# Fitting a nanobody to a charged helical face of a Tsi6 domain

The site on this bacterial Tsi6 domain-containing protein posed a mixed chemical problem. Its helices placed hydrophobic side chains among acidic and basic ones, so a binder had to cover greasy patches without burying charges that had no partner. All structures and outcomes here were computed, so they are forecasts of binding and not measurements.

Target sequence: MTKDKAIDIVVYTLEKSFEILQNNSTWQPIVSVRNQLKYILEALRNENDRFKLNEINIGLYAVREFENDYNDFADRLHEVSGICRLMIKGKL

Starting nanobody: QVQLVESGGGLVQAGGSLRLSCAASERTVGIVGMGWFRQAPGKEREFVAAINFIEGTTDYADSVKGRFTISRDNNKNTISLQMNSLKPEDTAVYYCAAQLRLKDLSREENVNHWGQGTQVTVSS

Folding the sequences together gives this model.
Amino acid sequence: MTKDKAIDIVVYTLEKSFEILQNNSTWQPIVSVRNQLKYILEALRNENDRFKLNEINIGLYAVREFENDYNDFADRLHEVSGICRLMIKGKL
Amino acid sequence: QVQLVESGGGLVQAGGSLRLSCAASERTVGIVGMGWFRQAPGKEREFVAAINFIEGTTDYADSVKGRFTISRDNNKNTISLQMNSLKPEDTAVYYCAAQLRLKDLSREENVNHWGQGTQVTVSS
């Protein structure tokens, strides 16, 4: 997986997170997921550090909160979770 | 490499309307927002309008609010600017702008890529 492809996946997933629920939603899981995705994008572009990558839990949210009602979005969160693992290993 | 192609500029009478378009090239991975800036002769380039691709929100300079509308083409990195009730003071070169970073879209220093510009002239 290239860095450019990883960026595209994270950007797409971010856009989806604002399409599936209202922008002003206060529901903690979507707020947390949106914030984590923003951090991952910044880290992937070297615009932020990578120290919080080990704290990313969007894969847990995918299983617990989104899998049943937003299956495609849950699949995107699992894909970004895989990107985070590659970033931690220095492969991205 | 991002390439931005503007179209739709021209000459229009005051009170008239004009529609600008800007298409980003197919090689534009990771664009998070796009917008328009303008520069009149002898003046600094100023913000006009922007659309945040992530959140779907828009922002406008006070001087164009209610007259200009920015929109995004579905499934594409293409934006349009509908300009209604045009005034002579809207005369400028209009530049398409694209942004890769999650930062304030109204600030010129946050723009990553610029178009070549298209002239808009509003006559009395």

Numbering runs sequentially along each chain and follows no antibody scheme. All substitutions were in the nanobody, each made on the running best.

In the starting model, the nanobody's CDR1 lay against target D4 and I7, with a backbone hydrogen bond to R45. CDR2 covered target L14 and F18 and paired with K38, while CDR3 reached target K38, L41, R45 and E47. Framework residue R72 formed a salt bridge with target E15.

## Variant 1: position 101

Changing R to G at position 101, in CDR3, was predicted to stabilize the complex. The arginine had leaned on target E47 and formed a salt bridge with it, whereas glycine hardly reached that residue. The lost contact does not explain the gain, though an exposed ion pair can be worth little, and glycine may have let the loop relax. This became the running best.

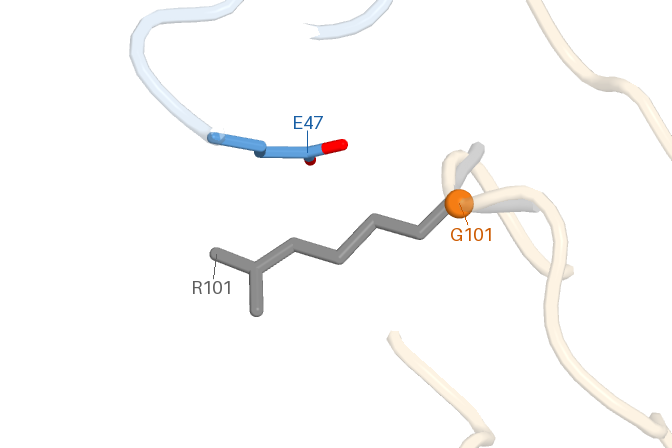
R to G at position 101 near target E47, with the old side chain in gray, the new one in orange and target residues in blue. Throughout, dashed lines are the polar contacts of just the one model drawn; the description keeps to bonds found in a majority of the models.

## Variant 2: positions 52 and 56

Two CDR2 substitutions, N to D at position 52 and G to R at position 56, together came out ahead in the prediction. Neither residue at 52 kept contact with the target, nor had glycine at 56. The arginine lay against target F18, hydrogen-bonded to the backbone of E15 and formed a salt bridge with E19. A long, positive side chain suits an aromatic ring flanked by acids, although this variant alone could not divide the credit. Both substitutions were carried forward.

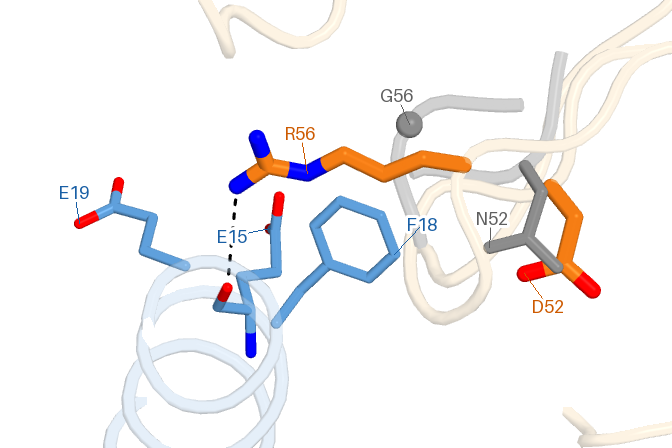
G to R at position 56 and N to D at position 52, with target E15, F18 and E19.

## Variant 3: positions 54 and 100

Combining I to P at position 54, in CDR2, with L to S at position 100, in CDR3, was predicted to destabilize the complex severely. In the running best, I54 rested on target L14 and made a backbone hydrogen bond to target R34. Proline touched L14, E15 and F18 but lacked that bond. Serine kept the backbone bond from position 100 to target R45 while losing leucine's packing there. Either loss could have mattered.

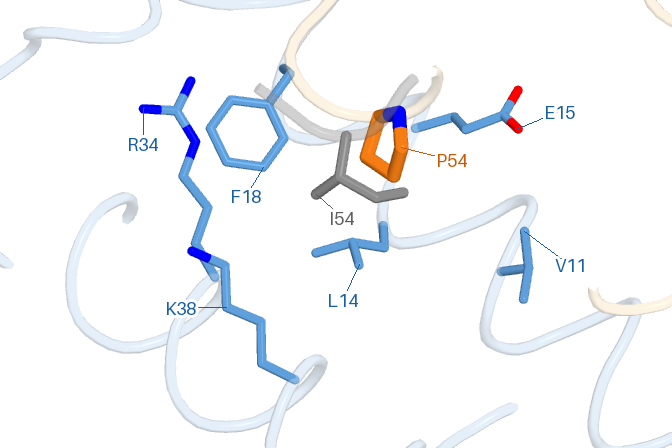
I to P at position 54, with target V11, L14, E15, F18, R34 and K38.

## Variant 4: position 56

With R to S at position 56, the design fell behind in the prediction. Serine made no lasting contact, presumably being too short to reach target E15, F18 and E19. Since the nanobody's D52 was still present, this showed that the arginine contributed in its own right.

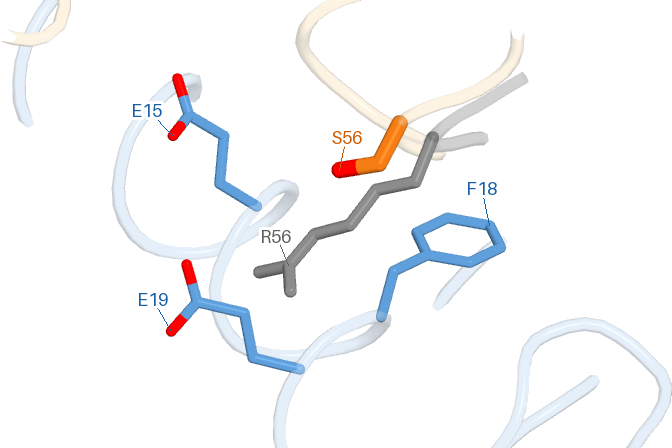
R to S at position 56, with target E15, F18 and E19.

## Variant 5: positions 54 and 102

I to W at position 54, together with L to I at position 102 in CDR3, came out far behind in the prediction. The old side chains had rested on target L14 and on target K38 and L41, respectively. The variant could not be placed reliably, so its contacts are unknown. Tryptophan's bulk or isoleucine's different branching may have spoiled the fit.

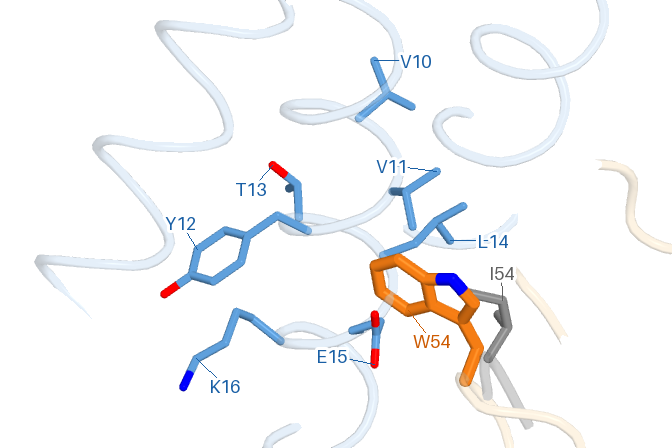
I to W at position 54, overlaid on the earlier design's pose, with target residues V10 through K16.

## Variant 6: position 54

On its own, I to Q at position 54 was predicted to destabilize the complex greatly. Glutamine touched target L14, E15 and F18 and hydrogen-bonded to the E15 backbone, but the bond to target R34 disappeared. Elsewhere, the nanobody's G30 gained a backbone bond to target R45 while its L100 stopped packing there. The new contacts may have reflected a shift into a less favorable seating.

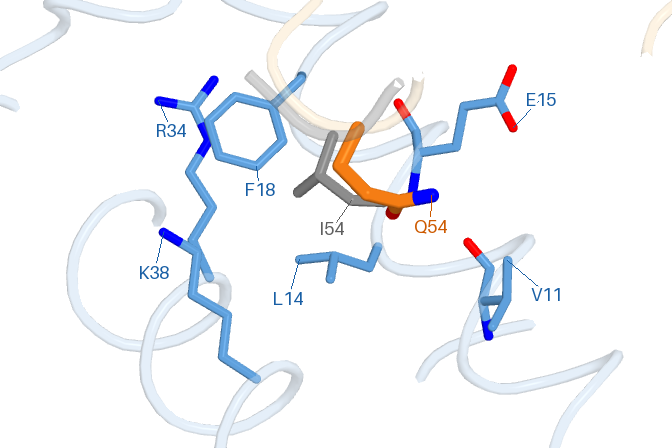
I to Q at position 54, with target V11, L14, E15, F18, R34 and K38.

## Variant 7: position 55

E to Q at position 55, in CDR2, put the design far behind in the prediction. Glutamate had formed salt bridges with target R34 and K38. Glutamine instead lay against target F18, with a backbone hydrogen bond to N23, and the nanobody's G30 gained a backbone bond to target R45. Because the two side chains are nearly the same shape, the missing negative charge was the likely cause.

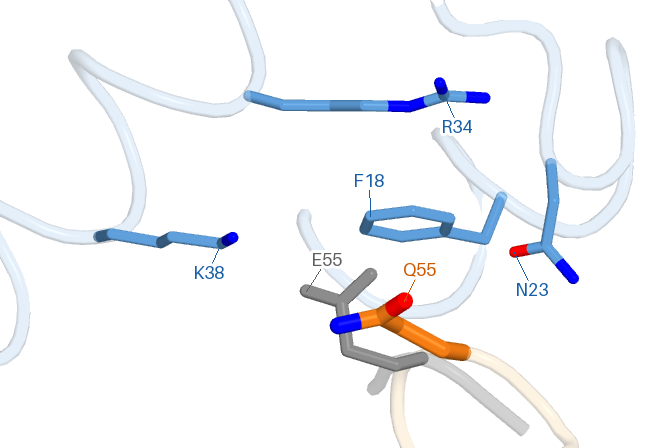
E to Q at position 55, with target F18, N23, R34 and K38.

## Variant 8: positions 32 and 54

A large predicted destabilization followed V to N at position 32, in CDR1, combined with I to T at position 54. Valine had sat against target V11 and isoleucine against target L14. No trustworthy binding arrangement emerged for the variant. Both substitutions put polar groups where hydrophobic surfaces had met, a plausible cost that could not be assigned to either alone.

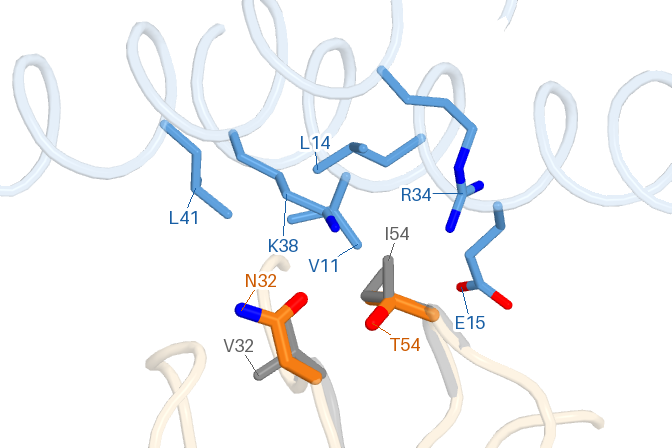
I to T at position 54 and V to N at position 32, overlaid on the earlier design's pose, with target V11, L14, E15, R34, K38 and L41.

## Variant 9: positions 56 and 100

The pairing of R to L at position 56 with L to F at position 100 came out far behind in the prediction, and its placement on the target was uncertain. Leucine could not supply arginine's polar bonds to target E15 and E19. Phenylalanine may also have been too bulky where leucine had lain along target R45, but the two effects were not separated.

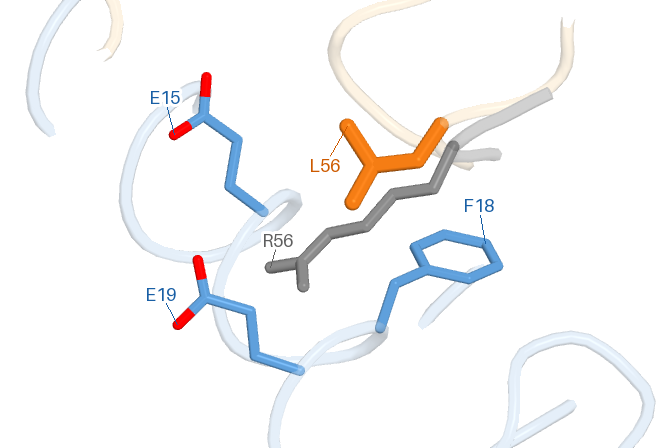
R to L at position 56, with target E15, F18 and E19.

## Variant 10: positions 28 and 100

T to N at position 28, in CDR1, plus L to G at position 100 was predicted to destabilize the complex. Threonine had made no persistent contact, and asparagine only grazed target D8. Glycine preserved the backbone bond to target R45 but had no side chain to lay against it. That lost packing is the more apparent explanation, though it was not tested alone.

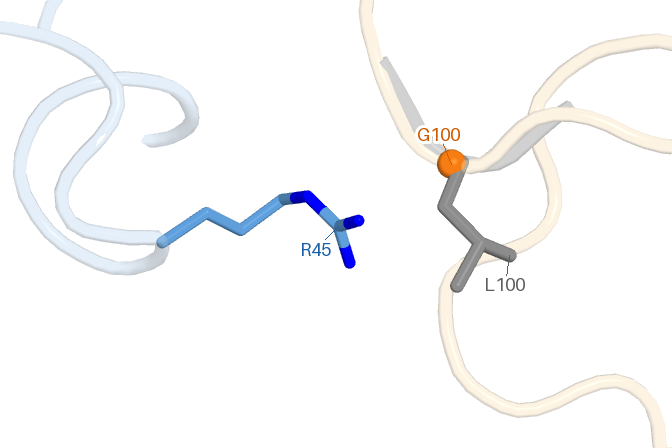
L to G at position 100, with target R45.

## Variant 11: position 53

F to W at position 53, in CDR2, left the design behind in the prediction. Both rings merely brushed target E15, so the contacts do not account for the difference.

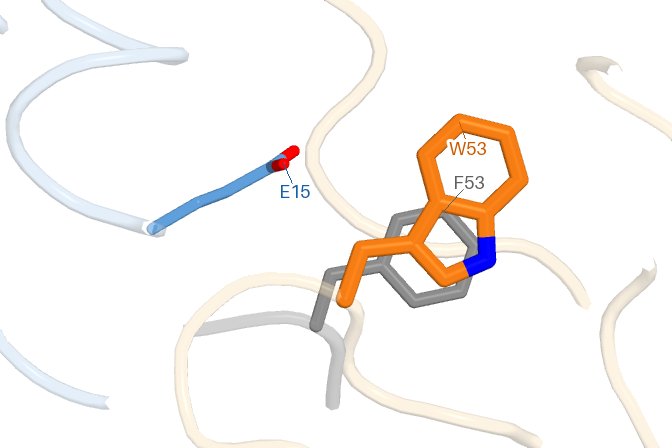
F to W at position 53, with target E15.

## Variant 12: position 53

F to L at position 53 was predicted to destabilize the complex. Leucine, like phenylalanine, only skimmed target E15, but other nanobody residues shifted: I54 met target E15, G30 gained a backbone bond to target R45, and L100 lost its packing against R45. With both larger and smaller replacements behind, phenylalanine may have helped by shaping the loop.

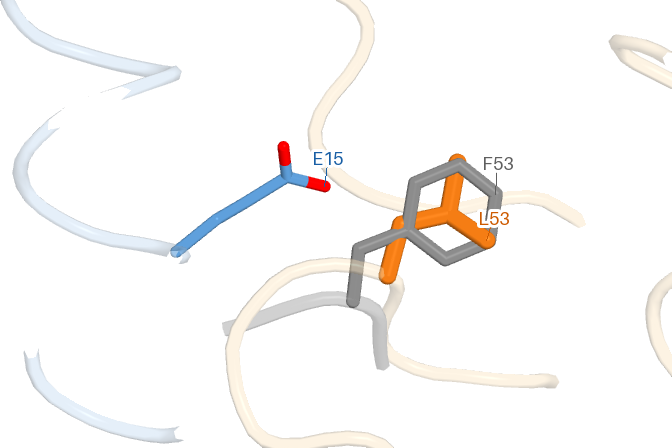
F to L at position 53, with target E15.

## Variant 13: position 56

Substituting R to M at position 56 came out behind in the prediction. Methionine held none of arginine's contacts with target E15, F18 and E19, although the nanobody's G30 gained a backbone bond to target R45. Length alone was apparently insufficient, which points to arginine's charged, hydrogen-bonding tip.

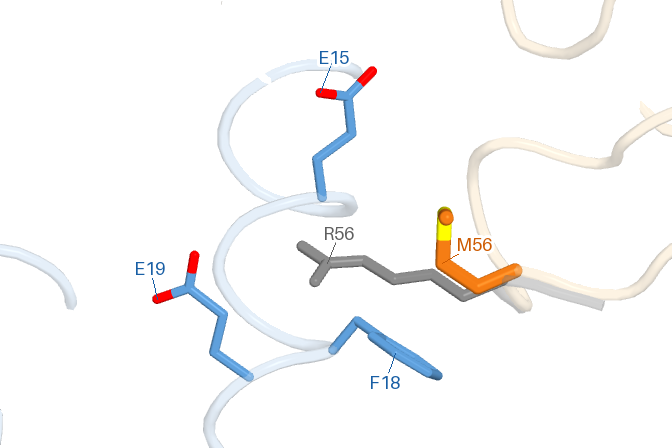
R to M at position 56, with target E15, F18 and E19.

## Variant 14: position 54

I to L at position 54 was predicted to destabilize the complex sharply. Leucine contacted target L14, E15 and F18, and the nanobody's L102 picked up target E42, but the backbone bond to target R34 was lost. Proline and glutamine had made the same trade. Since leucine matches isoleucine in size and hydrophobicity, the position probably depended on exact shape and the loop placement it allowed.

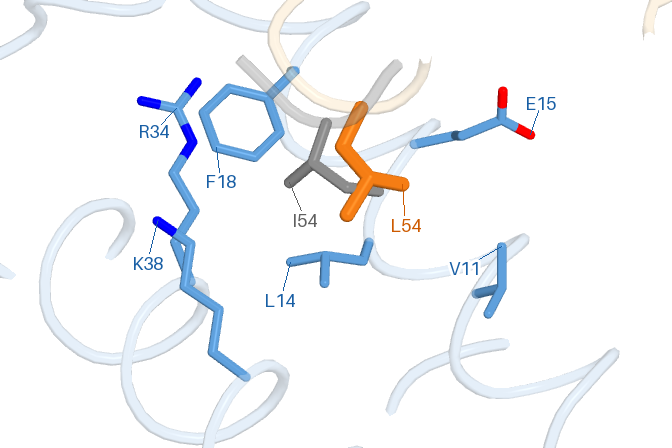
I to L at position 54, with target V11, L14, E15, F18, R34 and K38.

## Variant 15: position 29

V to H at position 29, in CDR1, came out ahead in the prediction. In the running best, valine had made only glancing contact with target D8. Histidine lay against target D4 and D8 and hydrogen-bonded to D8. A hydrogen-bond donor likely suited this acidic patch better than a purely hydrophobic group. This became the new running best.

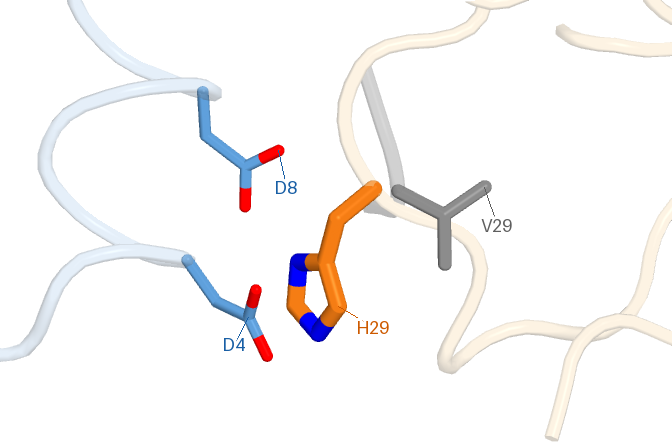
V to H at position 29, with target D4 and D8.

## Variant 16: positions 29 and 99

H to S at position 29, with Q to I at position 99 in CDR3, left the prediction essentially level. Serine lost target D4 but still touched and hydrogen-bonded to D8. Neither residue at 99 engaged the target, while the nanobody's L102 gained contact with target E42. The bond to D8 may have mattered more than histidine's ring, unless the two substitutions offset each other. The running best was retained.

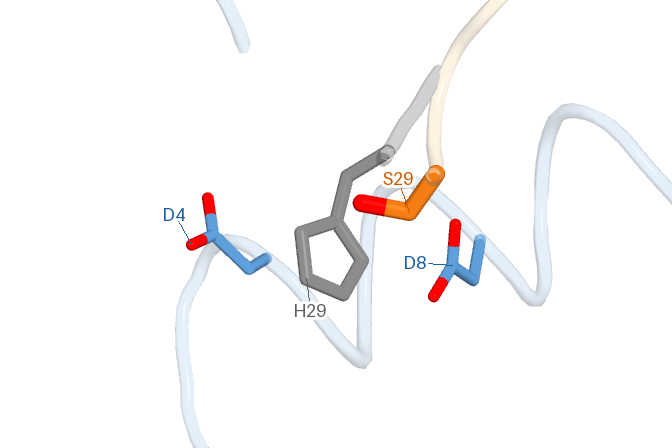
H to S at position 29, with target D4 and D8.

## Variant 17: position 102

L to W at position 102 was predicted to destabilize the complex heavily. Tryptophan kept leucine's contacts with target K38 and L41 and added L14 and E42, but the nanobody's V32 lost target V11. The larger ring may have wedged CDR1 away from the surface.

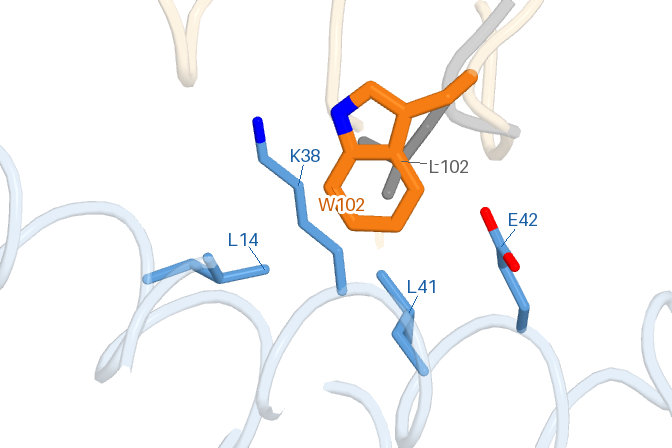
L to W at position 102, with target L14, K38, L41 and E42.

## What the predictions favor

The overall best was variant 15, which came out far ahead of the start with a confidently modelled interface. It carried V to H at position 29, N to D at position 52, G to R at position 56 and R to G at position 101.

Final nanobody: QVQLVESGGGLVQAGGSLRLSCAASERTHGIVGMGWFRQAPGKEREFVAAIDFIERTTDYADSVKGRFTISRDNNKNTISLQMNSLKPEDTAVYYCAAQLGLKDLSREENVNHWGQGTQVTVSS

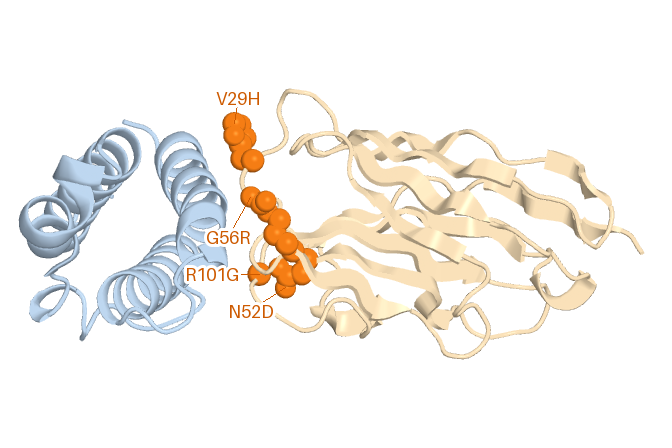
The whole final complex, with the target in pale blue, the nanobody in pale orange and side chains that differ from the start as orange spheres.

The predictions favored moderately sized hydrophobic side chains at the center of the interface: nanobody V32 on target V11, I54 on target L14, L102 on target K38 and L41, and L100 along target R45. Isoleucine at 54 appeared especially hard to replace, while the evidence for 32 and 100 came only from paired substitutions.

Around that center, they favored matched polar chemistry. This meant a negative charge at nanobody position 55 for target R34 and K38, and a hydrogen-bond donor at 29 for target D8, which the backbone of nanobody G30 also engaged. Arginine was preferred at 56, where it met target F18 and the E15 backbone, although its salt bridge to E19 was absent from the final model. Nanobody R72 remained paired with target E15. Phenylalanine was preferred at 53, and glycine over arginine at 101.

The changes to avoid, by these predictions, were removing the charge at nanobody position 55 or 56, reshaping the side chain at 54, and putting a bulky ring at 102, even when a substitution brought more of the target into contact.